# Mutating a minibinder against a thioredoxin-dependent peroxiredoxin

The target is a thioredoxin-dependent peroxiredoxin from Mucoromycotina.

Target sequence: MTSIPTSETQRRIPNGTLQHVPYDPNEDLKACPIPQPYKIHEQLKGKKAVIFGIPGPFTPGCSNTHVPGFLTSRDALQAKGISEVVCLSVTDGFVMNAFGKVSDAKDKIIMAGDGSAEYCKALGLDQDLTKNGMGIRSKRFAIVVDDLVVKYIGVEQQRGVTVSGAEAVLAKL

Starting binder sequence: SKMTAEDQLIRYQKEGFMTQMRIVENADDGLSEAEKARRKAEIIARYRTVMQAPEFEEMMRRYRRQ

This is the structural model for those sequences.
């Protein structure tokens, strides 16, 4: 029962489990390691983190703008106390691992799959892209948490990376 | 916006709930009414788990009025 109040009234990001392949610098480009659980509360407790969502790996906005923006800004984010940057998409962890390799994410961005869309639904940030042949996907967003407490949320209302981009996140830190 | 980030999260959760319910209600893929009811119950259970009780109950009251 989560209704028991703490002495602080701020709300925590929902718990959930994503799937990711931990970064291994020796991993062969063509290897398909088995994804492991990434448990949101366990992994992010006590940390300042960014979780950003993309509608689809290997799509133009995600591949050309959103992910590269966070890669370019990774050091600036760390200087402001961000110790984790997580990229979430509604797909499996195998696809997200391959996307991370192509995107040169390395240990800078955790590429996590929300394959059932359960976590993005729990956030209320899913969308129906069936008309685009993509099914249920996440919206484009960024969330900043500090010890699981939501400090910023930016959700794109139109095409493009504005409130969900690394520059917008940095401006709020 | 003028809302806190926590208030924005609650708003997105409510909007997501309504959208997910609408998708099930409007599905034209041959689901029976019983199957639609089961899928809606799963959506309700999810939000009962991830929302604080006052916000969840308010959301349910508004949904039932529509």
């Amino acid at each position: 029962m989560t209704s028991i109040p703490t002495s602080e009234t701020q709300r925590r990001i929902p718990n959930g489990t994503l799937q990711h392949v931990p970064y291994d610098p020796n991993e062969d480009l063509k290897a398909c390691p088995i994804p492991q659980p990434y448990k949101i509360h366990e992994q992010l407790k006590g940390k300042k983190a960014v979780i950003f969502g993309i509608p689809g790996p290997f799509t133009p906005g995600c591949s050309n703008t959103h992910v590269p923006g966070f890669l370019t800004s990774r050091d600036a984010l760390q200087a402001k106390g961000i110790s984790e940057v997580v990229c979430l998409s509604v797909t499996d962890g195998f696809v997200m691992n391959a996307f991370g390799k192509v995107s040169d994410a390395k240990d800078k961005i955790i590429m996590a799959g929300d394959g059932s869309a359960e976590y993005c639904k729990a956030l209320g940030l899913d969308q129906d892209l069936t008309k685009n042949g993509m099914g249920i996907r996440s919206k484009r967003f960024a969330i900043v948490v500090d010890d699981l407490v939501v400090k910023y949320i930016g959700v794109e209302q139109q095409r493009g990376v504005t409130v969900s981009g690394a520059e917008a996140v940095l401006a709020k830190l | 916006s003028k809302m806190t980030a926590e208030d924005q999260l609650i708003r997105y959760q409510k909007e997501g709930f309504m959208t997910q319910m609408r998708i099930v209600e409007n599905a034209d893929d041959g689901l029976s009414e019983a199957e639609k009811a089961r899928r809606k119950a799963e959506i309700i259970a999810r939000y009962r788990t991830v929302m604080q009780a006052p916000e969840f109950e308010e959301m349910m009251r508004r949904y039932r009025r529509q």

Every structure and binding effect described here is a computed prediction, and nothing has been measured.

## Round 1: Arg46 to Tyr

Changing Arg46 to Tyr, in the binder's second helix, is predicted to weaken binding. The arginine forms a salt bridge with target Glu118 and rests against target Lys121, despite sharing its positive charge. With tyrosine, the binder cannot be placed reliably, so its new contacts are unknown. Losing the charge pair is a plausible cause, and Arg46 stays.

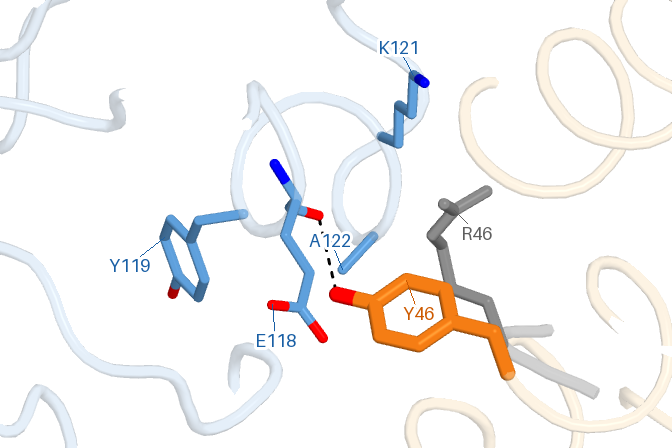
Binder Arg46 to Tyr, with the old side chain in gray, the new one in orange, and target Glu118, Tyr119, Lys121 and Ala122 in blue. Only one of the repeated predictions is pictured each time, with dashes for its possible hydrogen bonds; the text counts only contacts that most of the models share.

## Round 2: Glu55 to Tyr

Mutating Glu55 to Tyr, in the binder's third helix, leaves predicted affinity about the same. Glutamate makes a salt bridge with target Arg11, whereas tyrosine finds no lasting partner, and binder Leu9 also loses touch with target Leu123. The salt bridge seems to contribute little, as is common for charge pairs exposed to water. The starting sequence remains the best design so far.

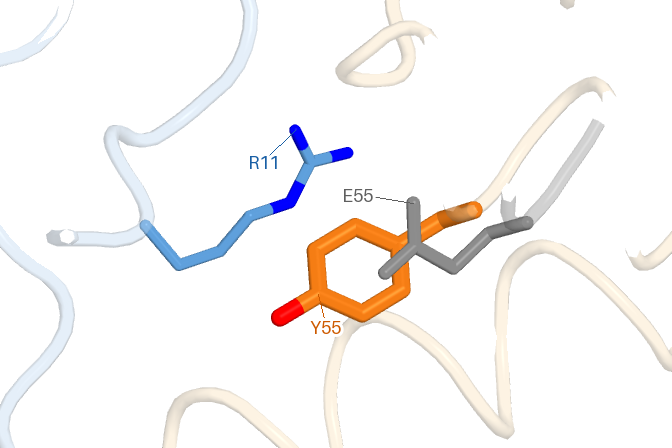
Binder Glu55 to Tyr, shown with target Arg11.

## Round 3: Gln52 to Pro

Predicted affinity rises with Gln52 to Pro, in the loop between the binder's second and third helices. Both residues lie against target Arg11, and binder Val50 loses its contact with target Ala122, so the contacts do not explain the gain. Proline restricts the backbone and may hold the loop in a useful shape. The mutation is carried forward.

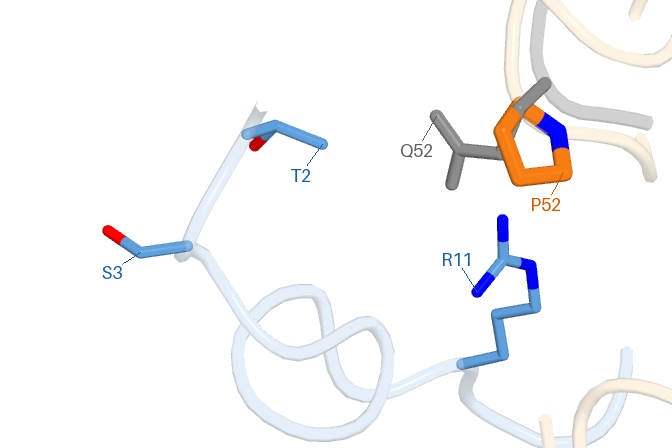
Binder Gln52 to Pro, with target Thr2, Ser3 and Arg11.

## Round 4: Gln20 to Arg

In the binder's first helix, Gln20 to Arg is predicted to diminish binding. Glutamine leans on target Lys121 and hydrogen bonds to target Asp126. Arginine still touches the lysine, but gives up the hydrogen bond and brings like charges together. Those costs appear to outweigh a new hydrogen bond between binder Tyr12 and target Gln157, and Gln20 is retained.

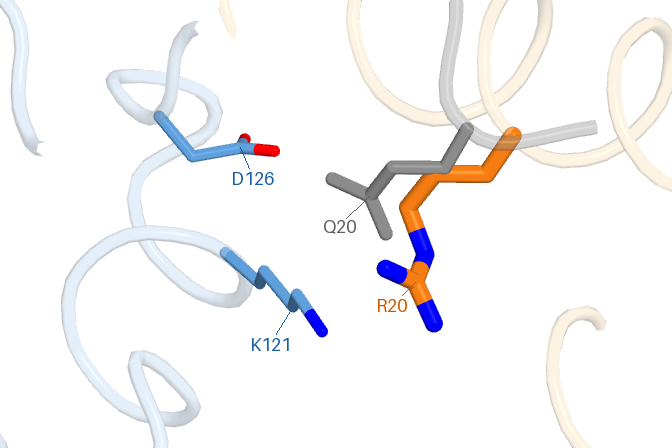
Binder Gln20 to Arg, beside target Lys121 and Asp126.

## Round 5: Tyr47 to Met

The mutation Tyr47 to Met, in the binder's second helix, is predicted to strengthen binding greatly. Tyrosine hydrogen bonds to the backbone of target Lys121, while methionine only grazes target Lys121, Ala122 and Gly124. Elsewhere, binder Gln20 gains a hydrogen bond to that same lysine's backbone, and binder Glu6 loses one to the backbone of target Arg11.

One reading is that the slimmer, more flexible methionine lets Gln20 settle against the target, so the benefit may come through a neighbor. Met47 joins Pro52 in the best design so far.

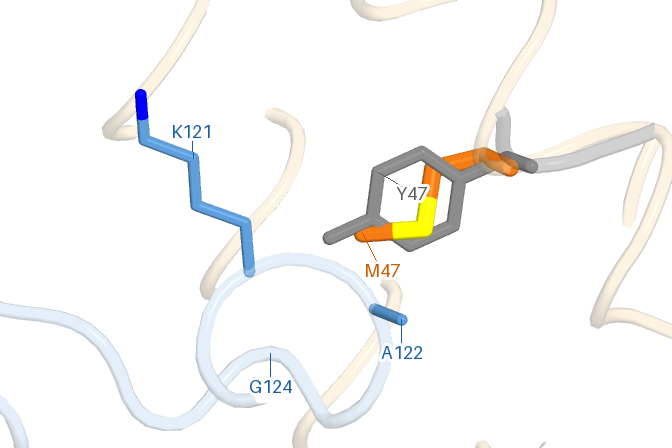
Binder Tyr47 to Met, with target Lys121, Ala122 and Gly124.

## Round 6: Gln13 to Met

Predicted affinity falls sharply with Gln13 to Met, in the binder's first helix. Glutamine hydrogen bonds to the backbone of target Ala122 and sits against target Leu123. Methionine keeps the leucine contact and reaches target Pro14, but loses the hydrogen bond, and binder Gln20 parts from target Asp126. Extra nonpolar contact apparently cannot replace a well-placed amide, so Gln13 stays.

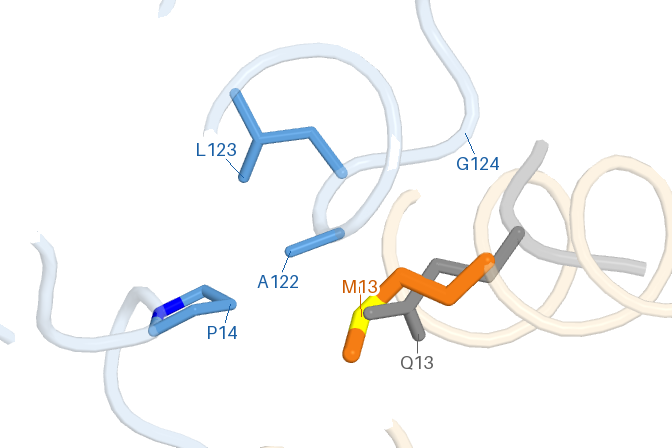
Binder Gln13 to Met, near target Pro14, Ala122, Leu123 and Gly124.

## Round 7: Gly16 to Gln

Changing Gly16 to Gln, in the binder's first helix, is predicted to weaken binding severely. Glycine just brushes target Gly124, and the glutamine variant yields no trustworthy arrangement of the complex. Having no side chain, glycine probably lets the helix approach the target more closely than glutamine can. A residue with little contact can still matter, and Gly16 is kept.

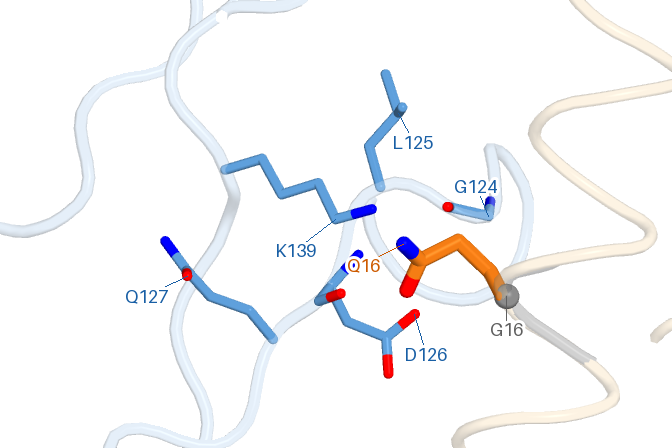
Binder Gly16 to Gln, with the variant overlaid on the earlier design's pose, near target Gly124, Leu125, Asp126, Gln127 and Lys139.

## Round 8: Pro54 to Asp

In the binder's third helix, Pro54 to Asp has no clear effect on predicted affinity. Neither residue keeps up a contact with the target, which suggests that the added negative charge has nothing there to attract or repel. The best design so far keeps Pro54.

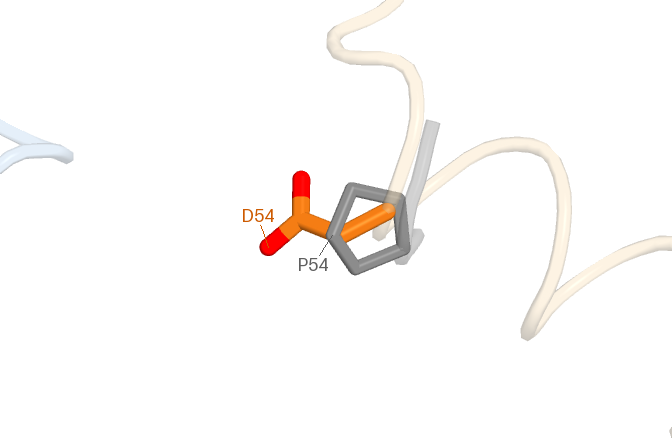
Binder Pro54 to Asp, with no target residue near enough to draw.

## Round 9: Tyr12 to Met

The mutation Tyr12 to Met, in the binder's first helix, is predicted to diminish binding greatly. The tyrosine lies across a hydrophobic patch formed by target Leu125, Ile153 and Val155. Methionine misses the valine, and the binder shifts position. Binder Gln8 separates from target Ile153, as does binder Leu9 from target Leu123. The damage may owe more to this wider rearrangement than to the local loss, and Tyr12 stays.

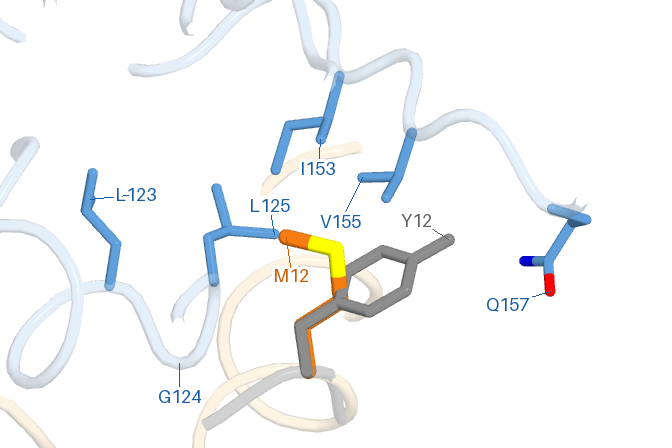
Binder Tyr12 to Met, with target residues including Leu123, Leu125, Ile153 and Val155.

## Round 10: Gln13 to His

With Gln13 to His in the binder's first helix, predicted affinity falls steeply. Glutamine bonds to the backbone of target Ala122, but the histidine variant gives no dependable model from which to read contacts. Histidine can form hydrogen bonds, though its rigid ring differs in reach and direction. Together with the methionine result, this suggests that the site needs glutamine's particular geometry. The mutation is dropped.

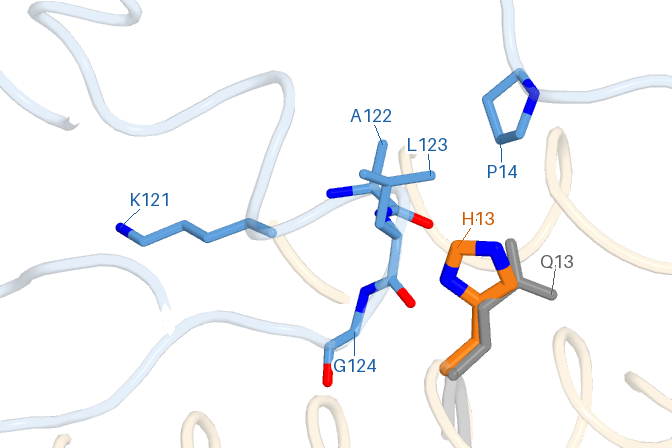
Binder Gln13 to His, superimposed on the earlier design's pose, with target Pro14 and Lys121 through Gly124.

## Round 11: Gln20 to Asp

Mutating Gln20 to Asp, in the binder's first helix, is predicted to weaken binding by a wide margin. Glutamine now hydrogen bonds to both the backbone of target Lys121 and target Asp126, and nestles against each. The placement of the aspartate variant is uncertain. Its side chain is probably too short to span these partners, and its charge may repel target Asp126. Gln20 remains.

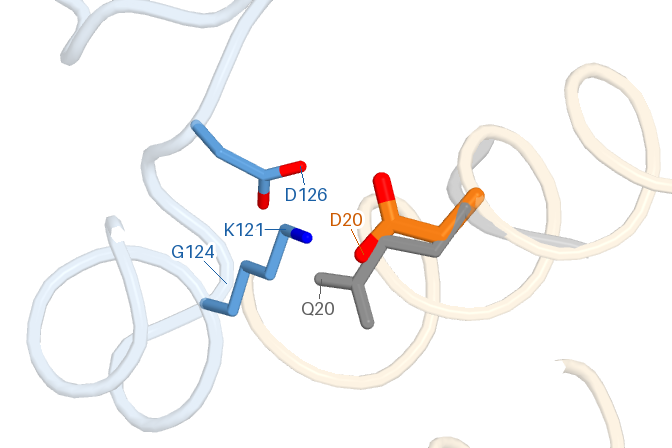
Binder Gln20 to Asp, overlaid on the earlier design's pose, with target Lys121, Gly124 and Asp126.

## Round 12: Tyr12 to Ile

Predicted affinity falls far below that of the best design so far with Tyr12 to Ile, in the binder's first helix. Where tyrosine covers target Leu125, Ile153 and Val155, isoleucine holds no consistent contact. The binder moves, and its Ala5, Gln8 and Leu9 lose their respective contacts with target Tyr152, Ile153 and Leu123. As with methionine, being hydrophobic seems insufficient to keep this helix seated. Tyr12 is retained.

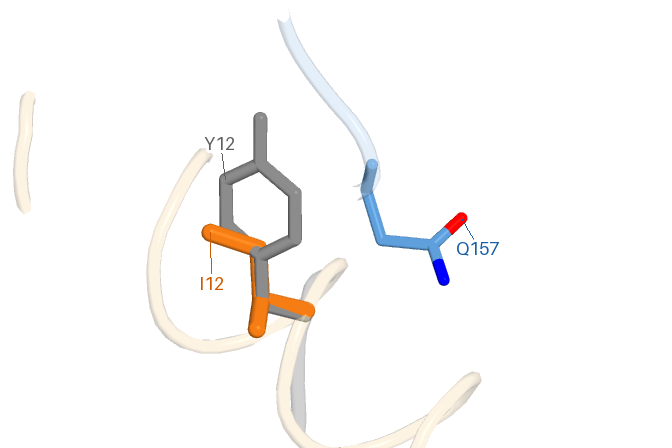
Binder Tyr12 to Ile, with the old binder superimposed on the new pose and target Gln157 drawn.

## Round 13: Met47 to Gly

In the binder's second helix, Met47 to Gly is predicted to diminish binding. Methionine's light touch on target Lys121, Ala122 and Gly124 disappears with the side chain. That touch may be worth something, or glycine's flexibility may destabilize the helix. Methionine fares better than both the bulkier tyrosine and the smaller glycine, and it stays.

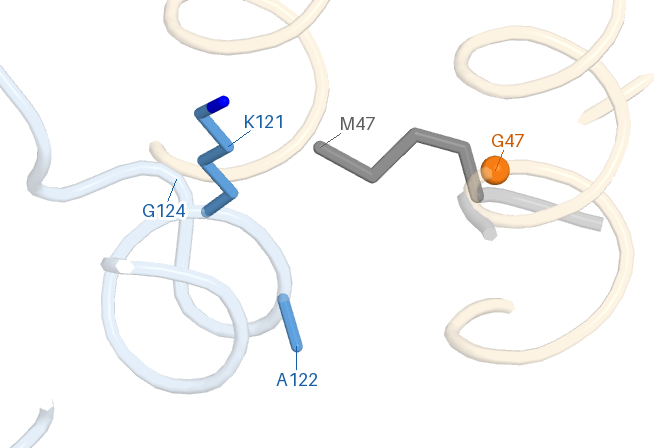
Binder Met47 to Gly, shown with target Lys121, Ala122 and Gly124.

## Round 14: Thr19 to Arg

Changing Thr19 to Arg, in the binder's first helix, is predicted to boost binding. Threonine has no persistent partner on the target. Arginine lies against target Asp126, forms a salt bridge with it, and hydrogen bonds to the backbones of target Gly124 and Asp126.

Its length and its positively charged tip, rich in hydrogen bond donors, seem well suited to this stretch, enough to offset the nearby positive charge of target Lys139. Arg19 is carried forward with Met47 and Pro52.

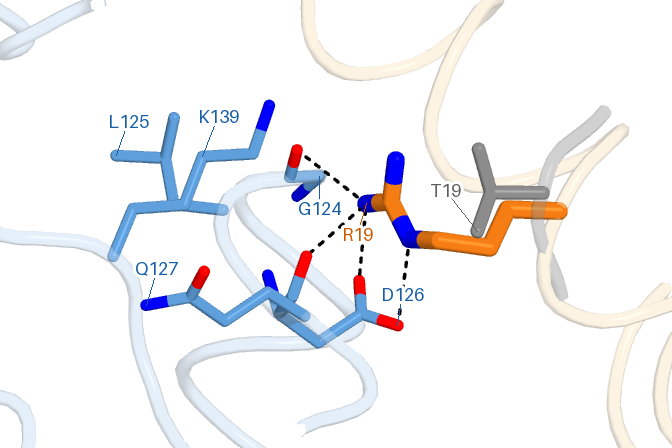
Binder Thr19 to Arg, with target Gly124, Leu125, Asp126, Gln127 and Lys139.

## Round 15: Gln20 to Trp

Predicted affinity falls with Gln20 to Trp, in the binder's first helix. Tryptophan still touches target Lys121 and hydrogen bonds to target Asp126, and it adds a contact with target Ile136. However, glutamine's bond to the lysine's backbone is gone. Neighboring binder Arg19 also loses its bond to the backbone of target Gly124 and its close fit against Asp126. The large ring probably disturbs this polar network, and Gln20 is kept.

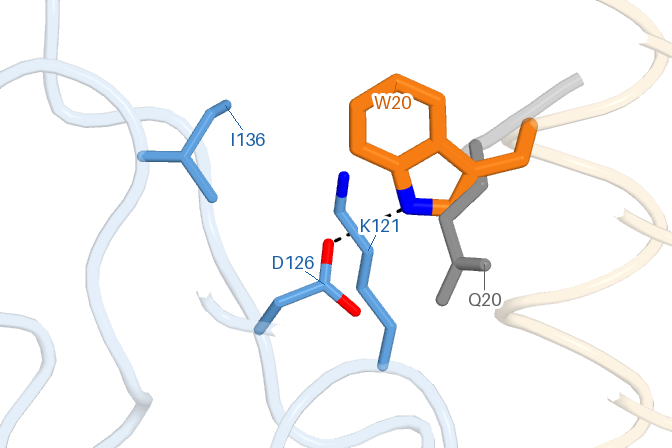
Binder Gln20 to Trp, beside target Lys121, Asp126 and Ile136.

## Round 16: Glu55 to Asp

The mutation Glu55 to Asp, in the binder's third helix, leaves predicted affinity essentially unchanged. In the best design so far, Glu55 no longer holds its original salt bridge with target Arg11, and the shorter aspartate does not engage the target either. Like the tyrosine result, this points to a tolerant position. Glu55 stays.

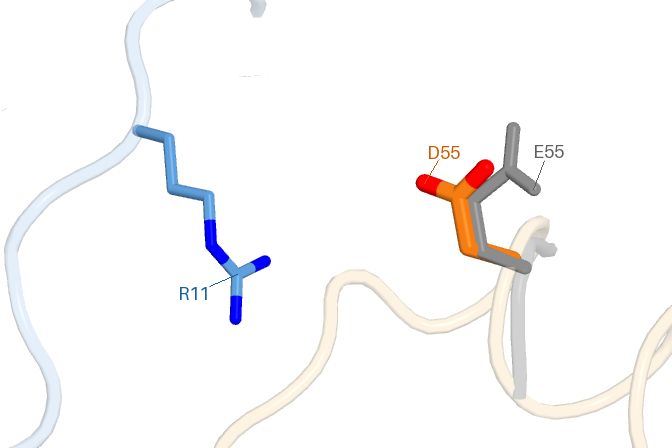
Binder Glu55 to Asp, shown with target Arg11.

## Round 17: Tyr12 to Asn

Predicted affinity holds roughly steady with Tyr12 to Asn, in the binder's first helix. Asparagine keeps the contact with target Leu125 but gives up target Ile153 and Val155, so the contacts alone do not explain why it is tolerated.

An aromatic ring is evidently not essential in this design. Methionine and isoleucine both came with a shift of the binder, which may have been their real cost. They were also tried before binder Arg19 was present, so the comparison is imperfect. With no predicted gain, Tyr12 remains.

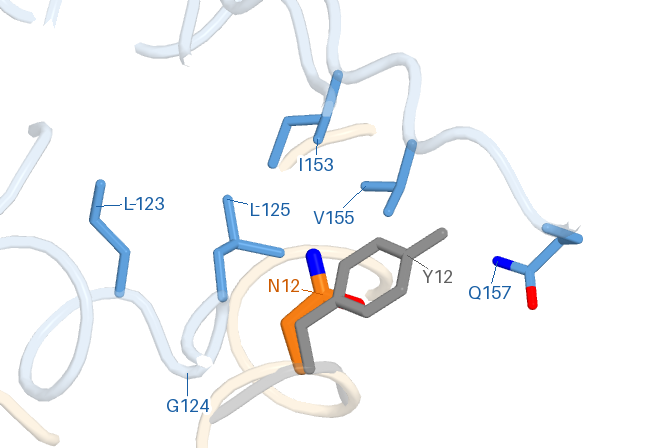
Binder Tyr12 to Asn, with target residues including Leu125, Ile153, Val155 and Gln157.

## Round 18: Val50 to Ser

In the binder's second helix, Val50 to Ser is predicted to leave binding much as it is. Valine touches target Pro14 and Ala122, while the smaller, polar serine reaches only the proline. The alanine contact appears dispensable, in keeping with its loss in round 3. The mutation is not adopted.

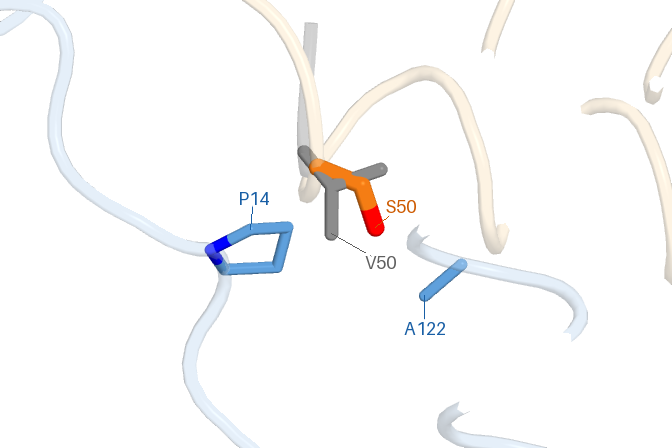
Binder Val50 to Ser, near target Pro14 and Ala122.

## The final design: Thr19 to Arg, Tyr47 to Met and Gln52 to Pro

The best design overall is the one from round 14. Its three mutations together are predicted to strengthen binding greatly over the start, and its interface is modelled with confidence.

Final binder sequence: SKMTAEDQLIRYQKEGFMRQMRIVENADDGLSEAEKARRKAEIIARMRTVMPAPEFEEMMRRYRRQ

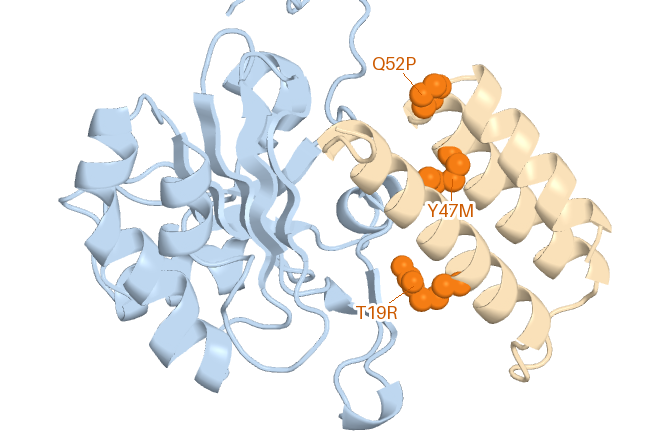
The whole final complex, with the target in pale blue, the binder in pale orange and the side chains that differ from the start as orange spheres.

## What this target wants from a binder

The predictions favor a first helix that hydrogen bonds along the target's backbone from Lys121 to Asp126. Glutamine is preferred at binder positions 13 and 20, while arginine at 19 adds backbone bonds and a salt bridge to target Asp126. Glycine at 16 probably makes room for this close approach. On the same helix, binder Ala5, Leu9 and Tyr12 cover a largely hydrophobic surface that includes target Leu123, Leu125, Val150, Ile153 and Val155. Tyrosine suits position 12, though asparagine does about as well with Arg19 present.

Elsewhere on the binder, the predictions favor arginine at 46 opposite target Glu118, a flexible methionine at 47 and proline in the loop at 52. Positions 50, 54 and 55 tolerate the substitutions tried.

The predictions argue against methionine or histidine at binder position 13, glutamine at 16, charged or bulky side chains at 20, methionine or isoleucine at 12, tyrosine at 46, and tyrosine or glycine at 47. At both 13 and 20, trading a hydrogen bond to the target's backbone for extra nonpolar contact lowers predicted affinity.